Engineer: Our target is a PEP-CTERM protein-sorting domain-containing protein from Methylobacillus, possibly just one domain of it, and our binder is a nanobody.

Target sequence: MKKLLNAVKYLLVALTFSGTMAAQAAPVFEVDAATTIPGIYKYNVALLAGDYTLTLEDVDSSFSWLGVTIGQGAAQFGSLNLLGDVDEGILSFSIADTGIYTALLFAQGGVGPVNLVIAAIPEPEMAAMLLAGLGLVTFVARRRRKVS

Starting nanobody: QVQLQESGGGLVQAGGSLRLSCTTSGFTSSINIISWFRQAPGEEREFVGAITAIAGFTDYADSVKGRFTISRDNAKNTFYLQMNSLKTEDTAVYYCAADRPGVYYVRNLEDYDYWGQGTQVTVSS

This is the structural model for those sequences.
């Protein structure tokens, strides 16, 4: 009994630290405050199948138009356009097939730092499996107490 | 094999207009950008403009902004450079180019692996 209670205790502590660490997970792809002159920029991005966010920021409000598209060949999965006073945008998109994708960034009417971030969205099934696993551990702990 | 063929060059008076064509074949899914460059005698090849092959987003050199327009014919593998209000400074051989995998900035000449043979444009005063 004492070993199982200790295991649950360590699991809860590990989940707490993991939860904190997961909330600050690193992006899959990032352009971090890169000084950007007017033009079109092409980035090849390796993506696993899954769900993602894409965030675009005009850090110093430097551009009259800053935009991005995410696609592969003829397929487009999303776009953002930051016009006038709009300095940040976010979109969500889904990838069905693991592969290389293209982010096309376009900048007009200024020079300044740009943030472009692609981050994975945790799958609901993974969250459900984690909660089910924690419930299973608790259930097993209760059953062992009754049997003994 | 990726191939590009320019056409439509010729002699035109200053203030006139000319439309260049770039016919493309053998494109792969990794090719996203068609660009136009030009080279005057004794000069380095310089960026004119670019279009994203599917989304149609465009970028132009400051020297041609407002005068030149790049477009695509949806029914054909053809891209156009419409040149209006031509100046003698626009005299050059015009090239179309297609991006290579990993192109980072479309104005960089070194980021293109696929080029046409060029078409001469001459603007007389």
């Amino acid at each position: 009994m004492k070993k199982l209670l200790n295991a649950v205790k360590y699991l809860l502590v590990a989940l707490t630290f993991s939860g904190t660490m997961a909330a600050q997970a690193a992006p899959v792809f990032e352009v971090d405050a890169a000084t950007t002159i007017p033009g079109i920029y092409k980035y090849n991005v390796a993506l696993l199948a899954g769900d993602y966010t894409l965030t675009l920021e005009d850090v110093d409000s430097s551009f009259s138009w800053l935009g991005v598209t995410i696609g592969q060949g003829a397929a487009q999965f999303g776009s953002l356009n930051l016009l006038g006073d709009v300095d940040e945008g976010i979109l969500s998109f889904s990838i069905a097939d693991t592969g290389i994708y293209t982010a096309l960034l376009f900048a007009q009417g200024g020079v300044g730092p740009v943030n472009l971030v692609i981050a994975a969205i945790p799958e609901p099934e993974m969250a459900a499996m984690l909660l089910a696993g924690l419930g299973l551990v608790t259930f097993v702990a209760r059953r062992r107490r009754k049997v003994s | 094999q990726v191939q590009l063929q320019e056409s439509g060059g010729g002699l035109v008076q200053a203030g006139g207009s000319l439309r260049l064509s770039c016919t493309t074949s053998g494109f792969t899914s990794s090719i996203n950008i068609i660009s136009w460059f030009r080279q005057a005698p004794g000069e380095e090849r310089e960026f004119v403009g670019a279009i994203t092959a599917i989304a149609g987003f465009t970028d132009y050199a400051d020297s041609v902004k407002g005068r030149f327009t790049i477009s695509r014919d949806n029914a054909k593998n053809t891209f156009y450079l419409q040149m209006n209000s031509l100046k003698t400074e626009d005299t050059a051989v015009y090239y179309c180019a297609a991006d290579r995998p990993g192109v980072y900035y479309v104005r960089n000449l070194e980021d293109y692996d696929y080029w046409g043979q060029g078409t001469q444009v001459t603007v007389s005063s």

Where is the site?

Analyst: Mostly on the target's strands, with some adjoining loops. The nanobody's CDR3 runs along the stretch around target I40 and K42, while CDR2 lies near target A74, L104 and F106. Numbering is sequential along each chain, not an antibody scheme. All structures and outcomes here are computed, not measured.

Engineer: Each round builds on the running best, at first the starting design. Does T52I cost us anything in binding?

Analyst: Yes, predicted binding falls. T52, in CDR2, rests against target I40 and L104. Isoleucine is larger and lacks the hydroxyl, so it may fit poorly, but the variant has no reliable pose to show why. We keep the starting design.

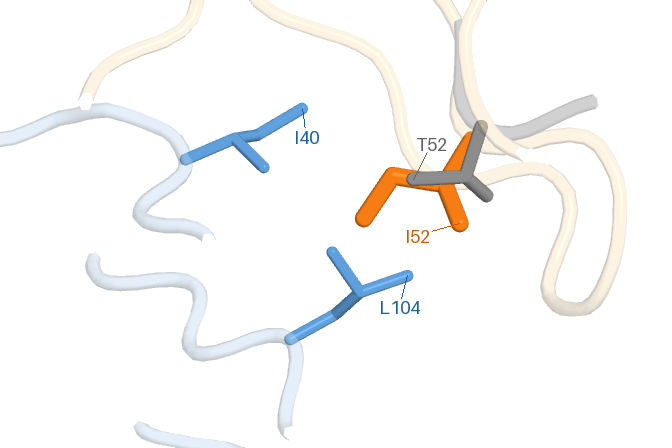
T52I beside target I40 and L104, with the old side chain gray, the new one orange and target residues blue. Throughout, dashed lines are the polar contacts of just the one model drawn; the text counts only contacts that most of the models share.

Engineer: Judge P101L/Y105S: does binding drop?

Analyst: Yes, it is predicted to drop sharply. In CDR3, P101 only grazes target K42 and N44, whereas Y105 lies against target I37, G39 and Y41 and hydrogen-bonds to the P38 backbone. Losing that ring is a plausible cause, but the mutations come together and the new pose is uncertain.

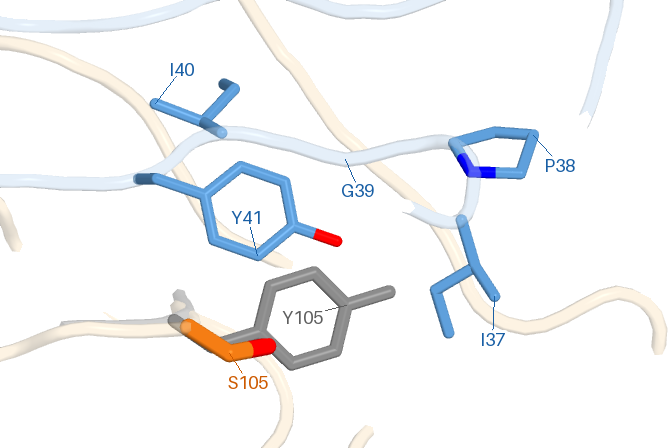
Y105S beside the target stretch from I37 to Y41.

Engineer: Does I54L/Y105W reduce affinity?

Analyst: Yes, predicted affinity decreases greatly. Binder I54, in CDR2, touches target A74 beforehand, and the variant cannot be placed with confidence. Tryptophan keeps binder position 105 aromatic, but is bulkier and lacks the hydroxyl suited to bonding with target P38. That may matter, though the leucine could also contribute.

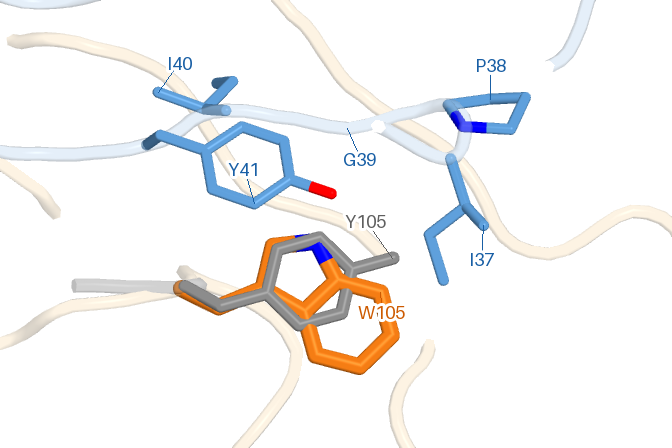
Y105W laid onto the earlier design's pose, with target I37 to Y41.

Engineer: Give a verdict on V103G: tighter, looser or the same?

Analyst: Much tighter in the prediction, and it becomes the running best. This CDR3 valine only brushes target K42 and Y43, and glycine just skims K42. The gains come elsewhere: binder N32 now leans on target K42, and the backbone of binder P101 hydrogen-bonds to target N44. Glycine's flexibility and lack of a side chain probably let the loop settle better.

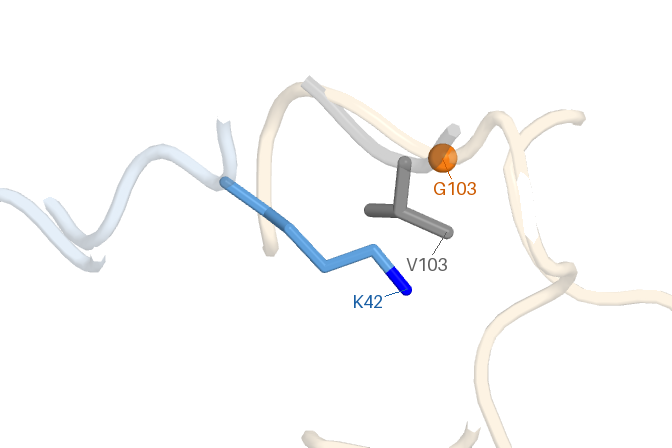
V103G next to target K42.

Engineer: Should I prioritize I54Q/F57W when choosing which binders to make?

Analyst: Yes, predicted binding rises, making this the running best. Binder I54 touches target A74 and Q76; glutamine instead hydrogen-bonds to T69 and lies against G71 and L104. Binder F57 meets target W65 and F106, and the broader tryptophan also covers G67, V68, T69 and N81. In CDR1, S29 and N32 gain bonds to the target G73 backbone, though N32 loses its bond to target K42. Either mutation could be responsible.

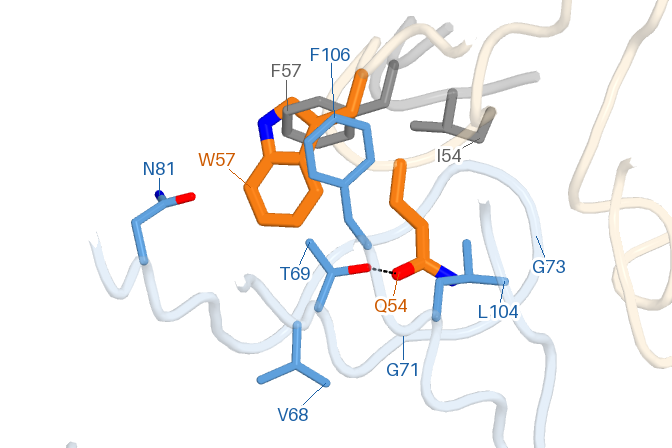
F57W and I54Q with target V68, T69, G71, G73, N81, L104 and F106.

Engineer: Estimate whether Q54V/W57N improves, impairs or maintains binding.

Analyst: It is expected to impair binding severely. Valine at binder position 54 touches target A74 and Q76 but gives up the hydrogen bond to T69. Asparagine at 57 keeps only target F106 from the tryptophan's patch. CDR1's bonds to target G73 disappear too.

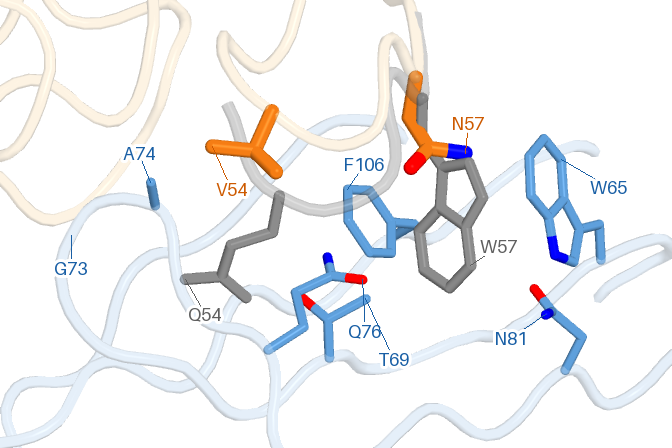
Q54V and W57N with target W65, T69, A74, Q76 and F106.

Engineer: Does W57S alone cost us any binding?

Analyst: Yes, the predicted loss is large. Serine reaches only target F106, leaving the rest of that strand surface uncovered. This round isolates binder W57, and suggests that a small polar side chain cannot replace its broad ring.

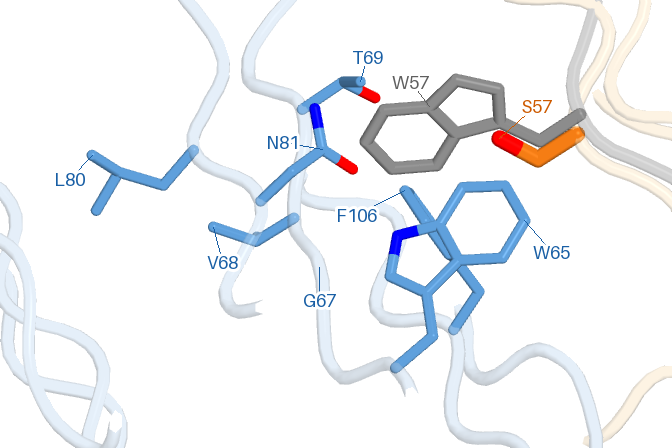
W57S with target W65, G67, V68, T69, N81 and F106.

Engineer: Judge A53L/Q54Y: does binding drop?

Analyst: No, predicted binding climbs, and this is the new running best. Binder A53 touches target A74, while leucine there has no lasting contact. Tyrosine at 54 trades the bond to target T69 for packing against G73, A74 and Q76. Binder A55 now meets target T69, and W57 adds target L104 and L105, although CDR1 loses its bonds to G73. Better seating of CDR2 may explain the gain, but neither mutation is tested alone.

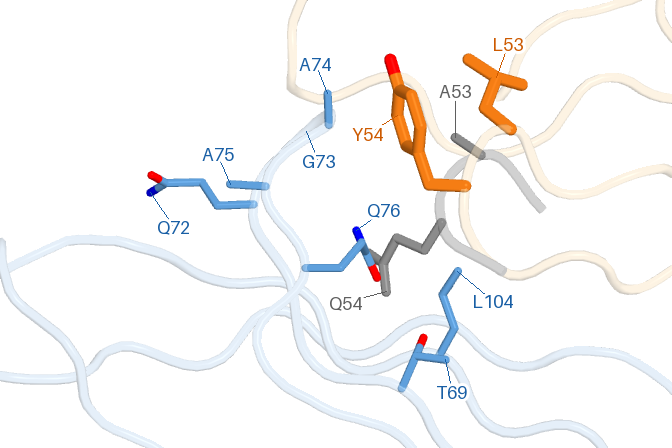
Q54Y and A53L with target T69, G73, A74, Q76 and L104.

Engineer: Does S29F/I33V reduce affinity?

Analyst: No, modelled affinity seems steady, so the running best stays. In CDR1, S29 grazes target G73, and phenylalanine rests on target Q72 instead. Binder I33 hardly reaches target I40, and valine makes no stable contact. Both positions appear peripheral in this design.

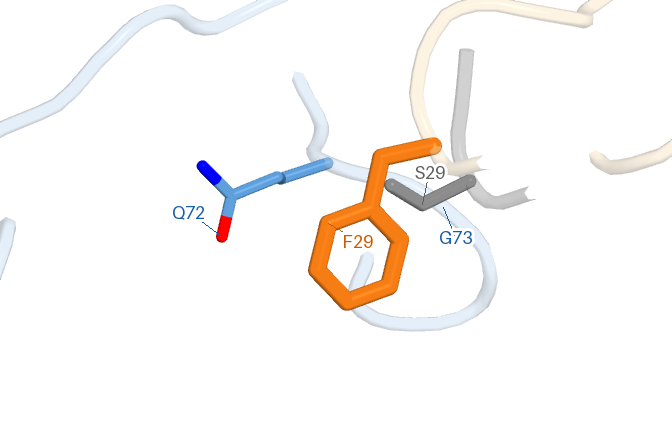
S29F near target Q72 and G73.

Engineer: What is the verdict on D59P: tighter, looser or the same?

Analyst: About the same, as predicted, and it is not carried forward. Aspartate and proline both sit against target I40, which suggests that this CDR2 contact does not need a negative charge.

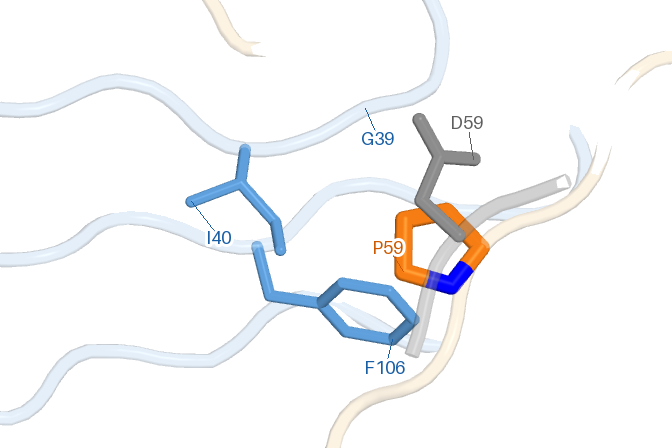
D59P with target G39, I40 and F106.

Engineer: Should I prioritize A55S/Y105I?

Analyst: No, predicted binding falls. Serine at binder position 55 barely reaches target T69, where alanine packs. Isoleucine at 105 loses the tyrosine's contacts with target I37, G39 and Y41 and its bond to P38. The bond from binder P101 to target N44 also goes. This again points to Y105, although the serine may share the blame.

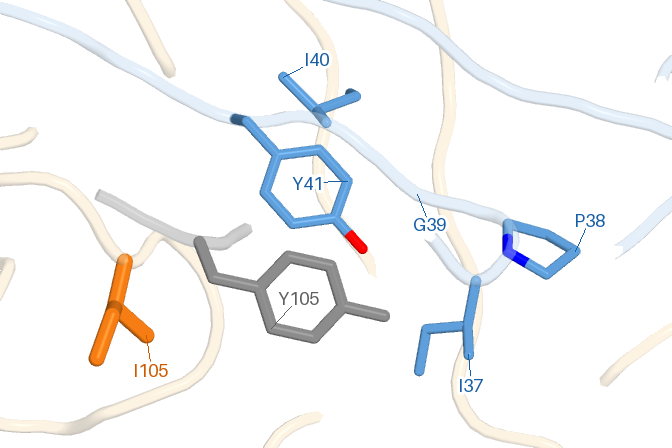
Y105I alongside target I37 to Y41.

Engineer: Would you estimate that T52M/V106W improves, impairs or maintains binding?

Analyst: It likely impairs it, by a wide predicted margin. Binder T52 sits against target I40 and L104. Binder V106 packs with target G39 and I40 and pairs with the I40 backbone. Larger side chains could crowd this meeting point of CDR2 and CDR3, but there is no trustworthy pose to confirm that.

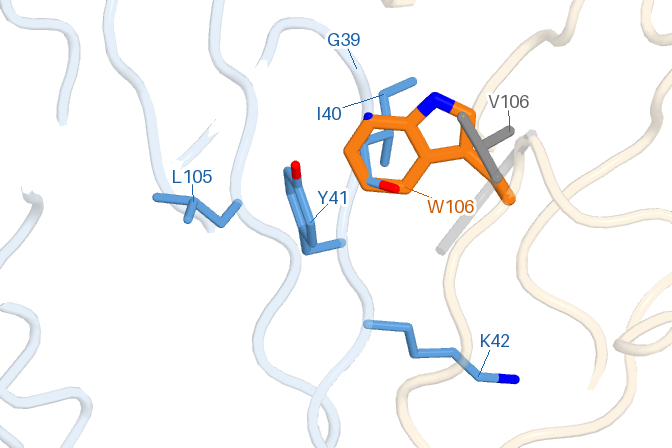
V106W laid onto the earlier design's pose, with target G39 to K42 and L105.

Engineer: Does Y104E/R107F cost us anything?

Analyst: Yes, computed binding weakens. Binder Y104 makes a backbone-to-backbone hydrogen bond with target K42, whereas glutamate scarcely meets that lysine despite its opposite charge. Binder R107 only brushes target P38, and phenylalanine finds no steady partner. Binder S30 and N32 also lose contacts with K42, so a disturbed fit around the lysine is a possible cause.

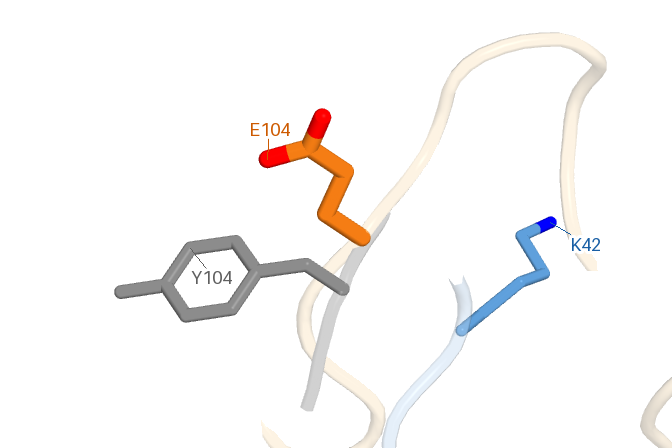
Y104E next to target K42.

Engineer: Judge Y54V/D99S: does binding drop?

Analyst: Yes, steeply in the prediction. Valine at binder position 54 keeps target A74 and Q76 but loses G73. In CDR3, the salt bridge from D99 to target K42 becomes a hydrogen bond from uncharged serine. Binder A55 also leaves target T69, and W57 leaves target L104 and L105. Both the lost ring and the lost charge may count.

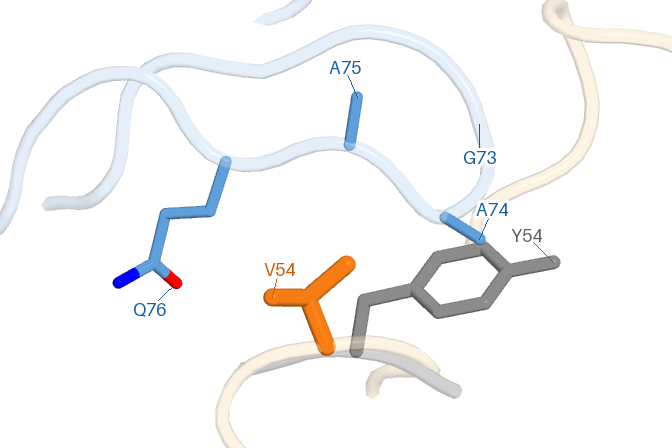
Y54V beside target G73 to Q76.

Engineer: Does Y104W reduce affinity?

Analyst: No, predicted affinity holds, and the running best is unchanged. Tryptophan preserves the backbone bond to target K42 and adds packing against Y41, while binder S30 loses its bond to K42. The backbone pairing may matter more here than which aromatic ring is present.

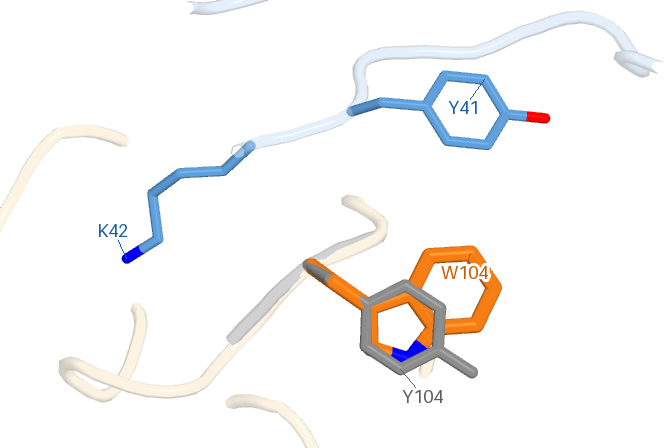
Y104W with target Y41 and K42.

Engineer: And G103N: tighter, looser or the same?

Analyst: Looser, the prediction says. Where glycine only skims target K42, asparagine lies against Y43 and hydrogen-bonds to the N44 backbone. Yet binder P101 loses its own bond to target N44. That bond is also absent with valine at 103, suggesting that the loop shape glycine allows outweighs added side-chain contacts.

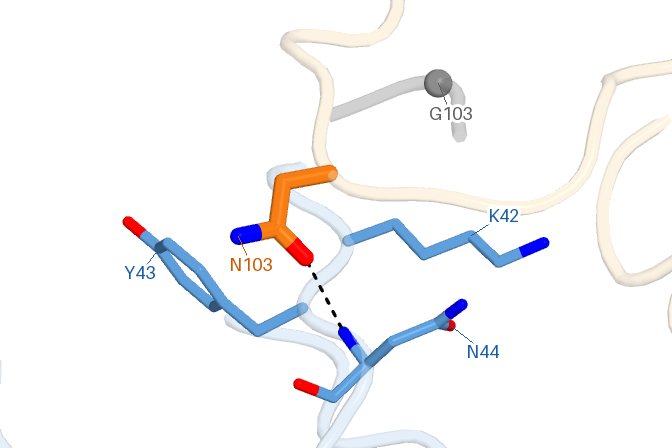
G103N with target K42, Y43 and N44, the old binder laid onto the new pose.

Engineer: Which design comes out best overall?

Analyst: The one carrying A53L/I54Y/F57W/V103G relative to the start. Its predicted binding is far better, and its interface is modelled with confidence.

Final nanobody: QVQLQESGGGLVQAGGSLRLSCTTSGFTSSINIISWFRQAPGEEREFVGAITLYAGWTDYADSVKGRFTISRDNAKNTFYLQMNSLKTEDTAVYYCAADRPGGYYVRNLEDYDYWGQGTQVTVSS

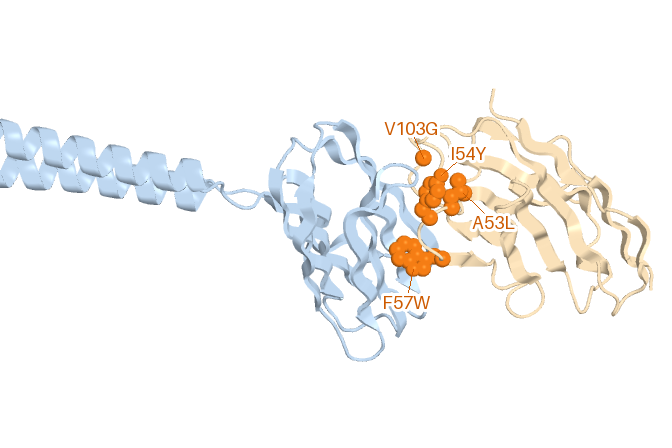
The whole final complex, with the target pale blue, the binder pale orange and the side chains that differ from the start as orange spheres.

Engineer: So what does this target want from a binder?

Analyst: In CDR2, the predictions favor tryptophan at 57, spread across target G67 to T69 and L104 to F106. They also favor the compact T52 against target I40 and L104, and tyrosine at 54 against target G73, A74 and Q76, though its benefit is not separated from that of binder L53.

In CDR3, they favor glycine at 103, with the backbones of 104 and 106 paired to target K42 and I40. They support keeping the negative D99 opposite target K42, Y105 beside target I37 to Y41, and a modest valine at 106, although these are only changed alongside other mutations. Binder positions 29, 33 and 59 tolerate the substitutions tried, and 104 accepts tyrosine or tryptophan.

The predictions argue against small polar residues at 57, extra bulk at 52 and possibly 106, and giving 103 a side chain, even one that makes new contacts.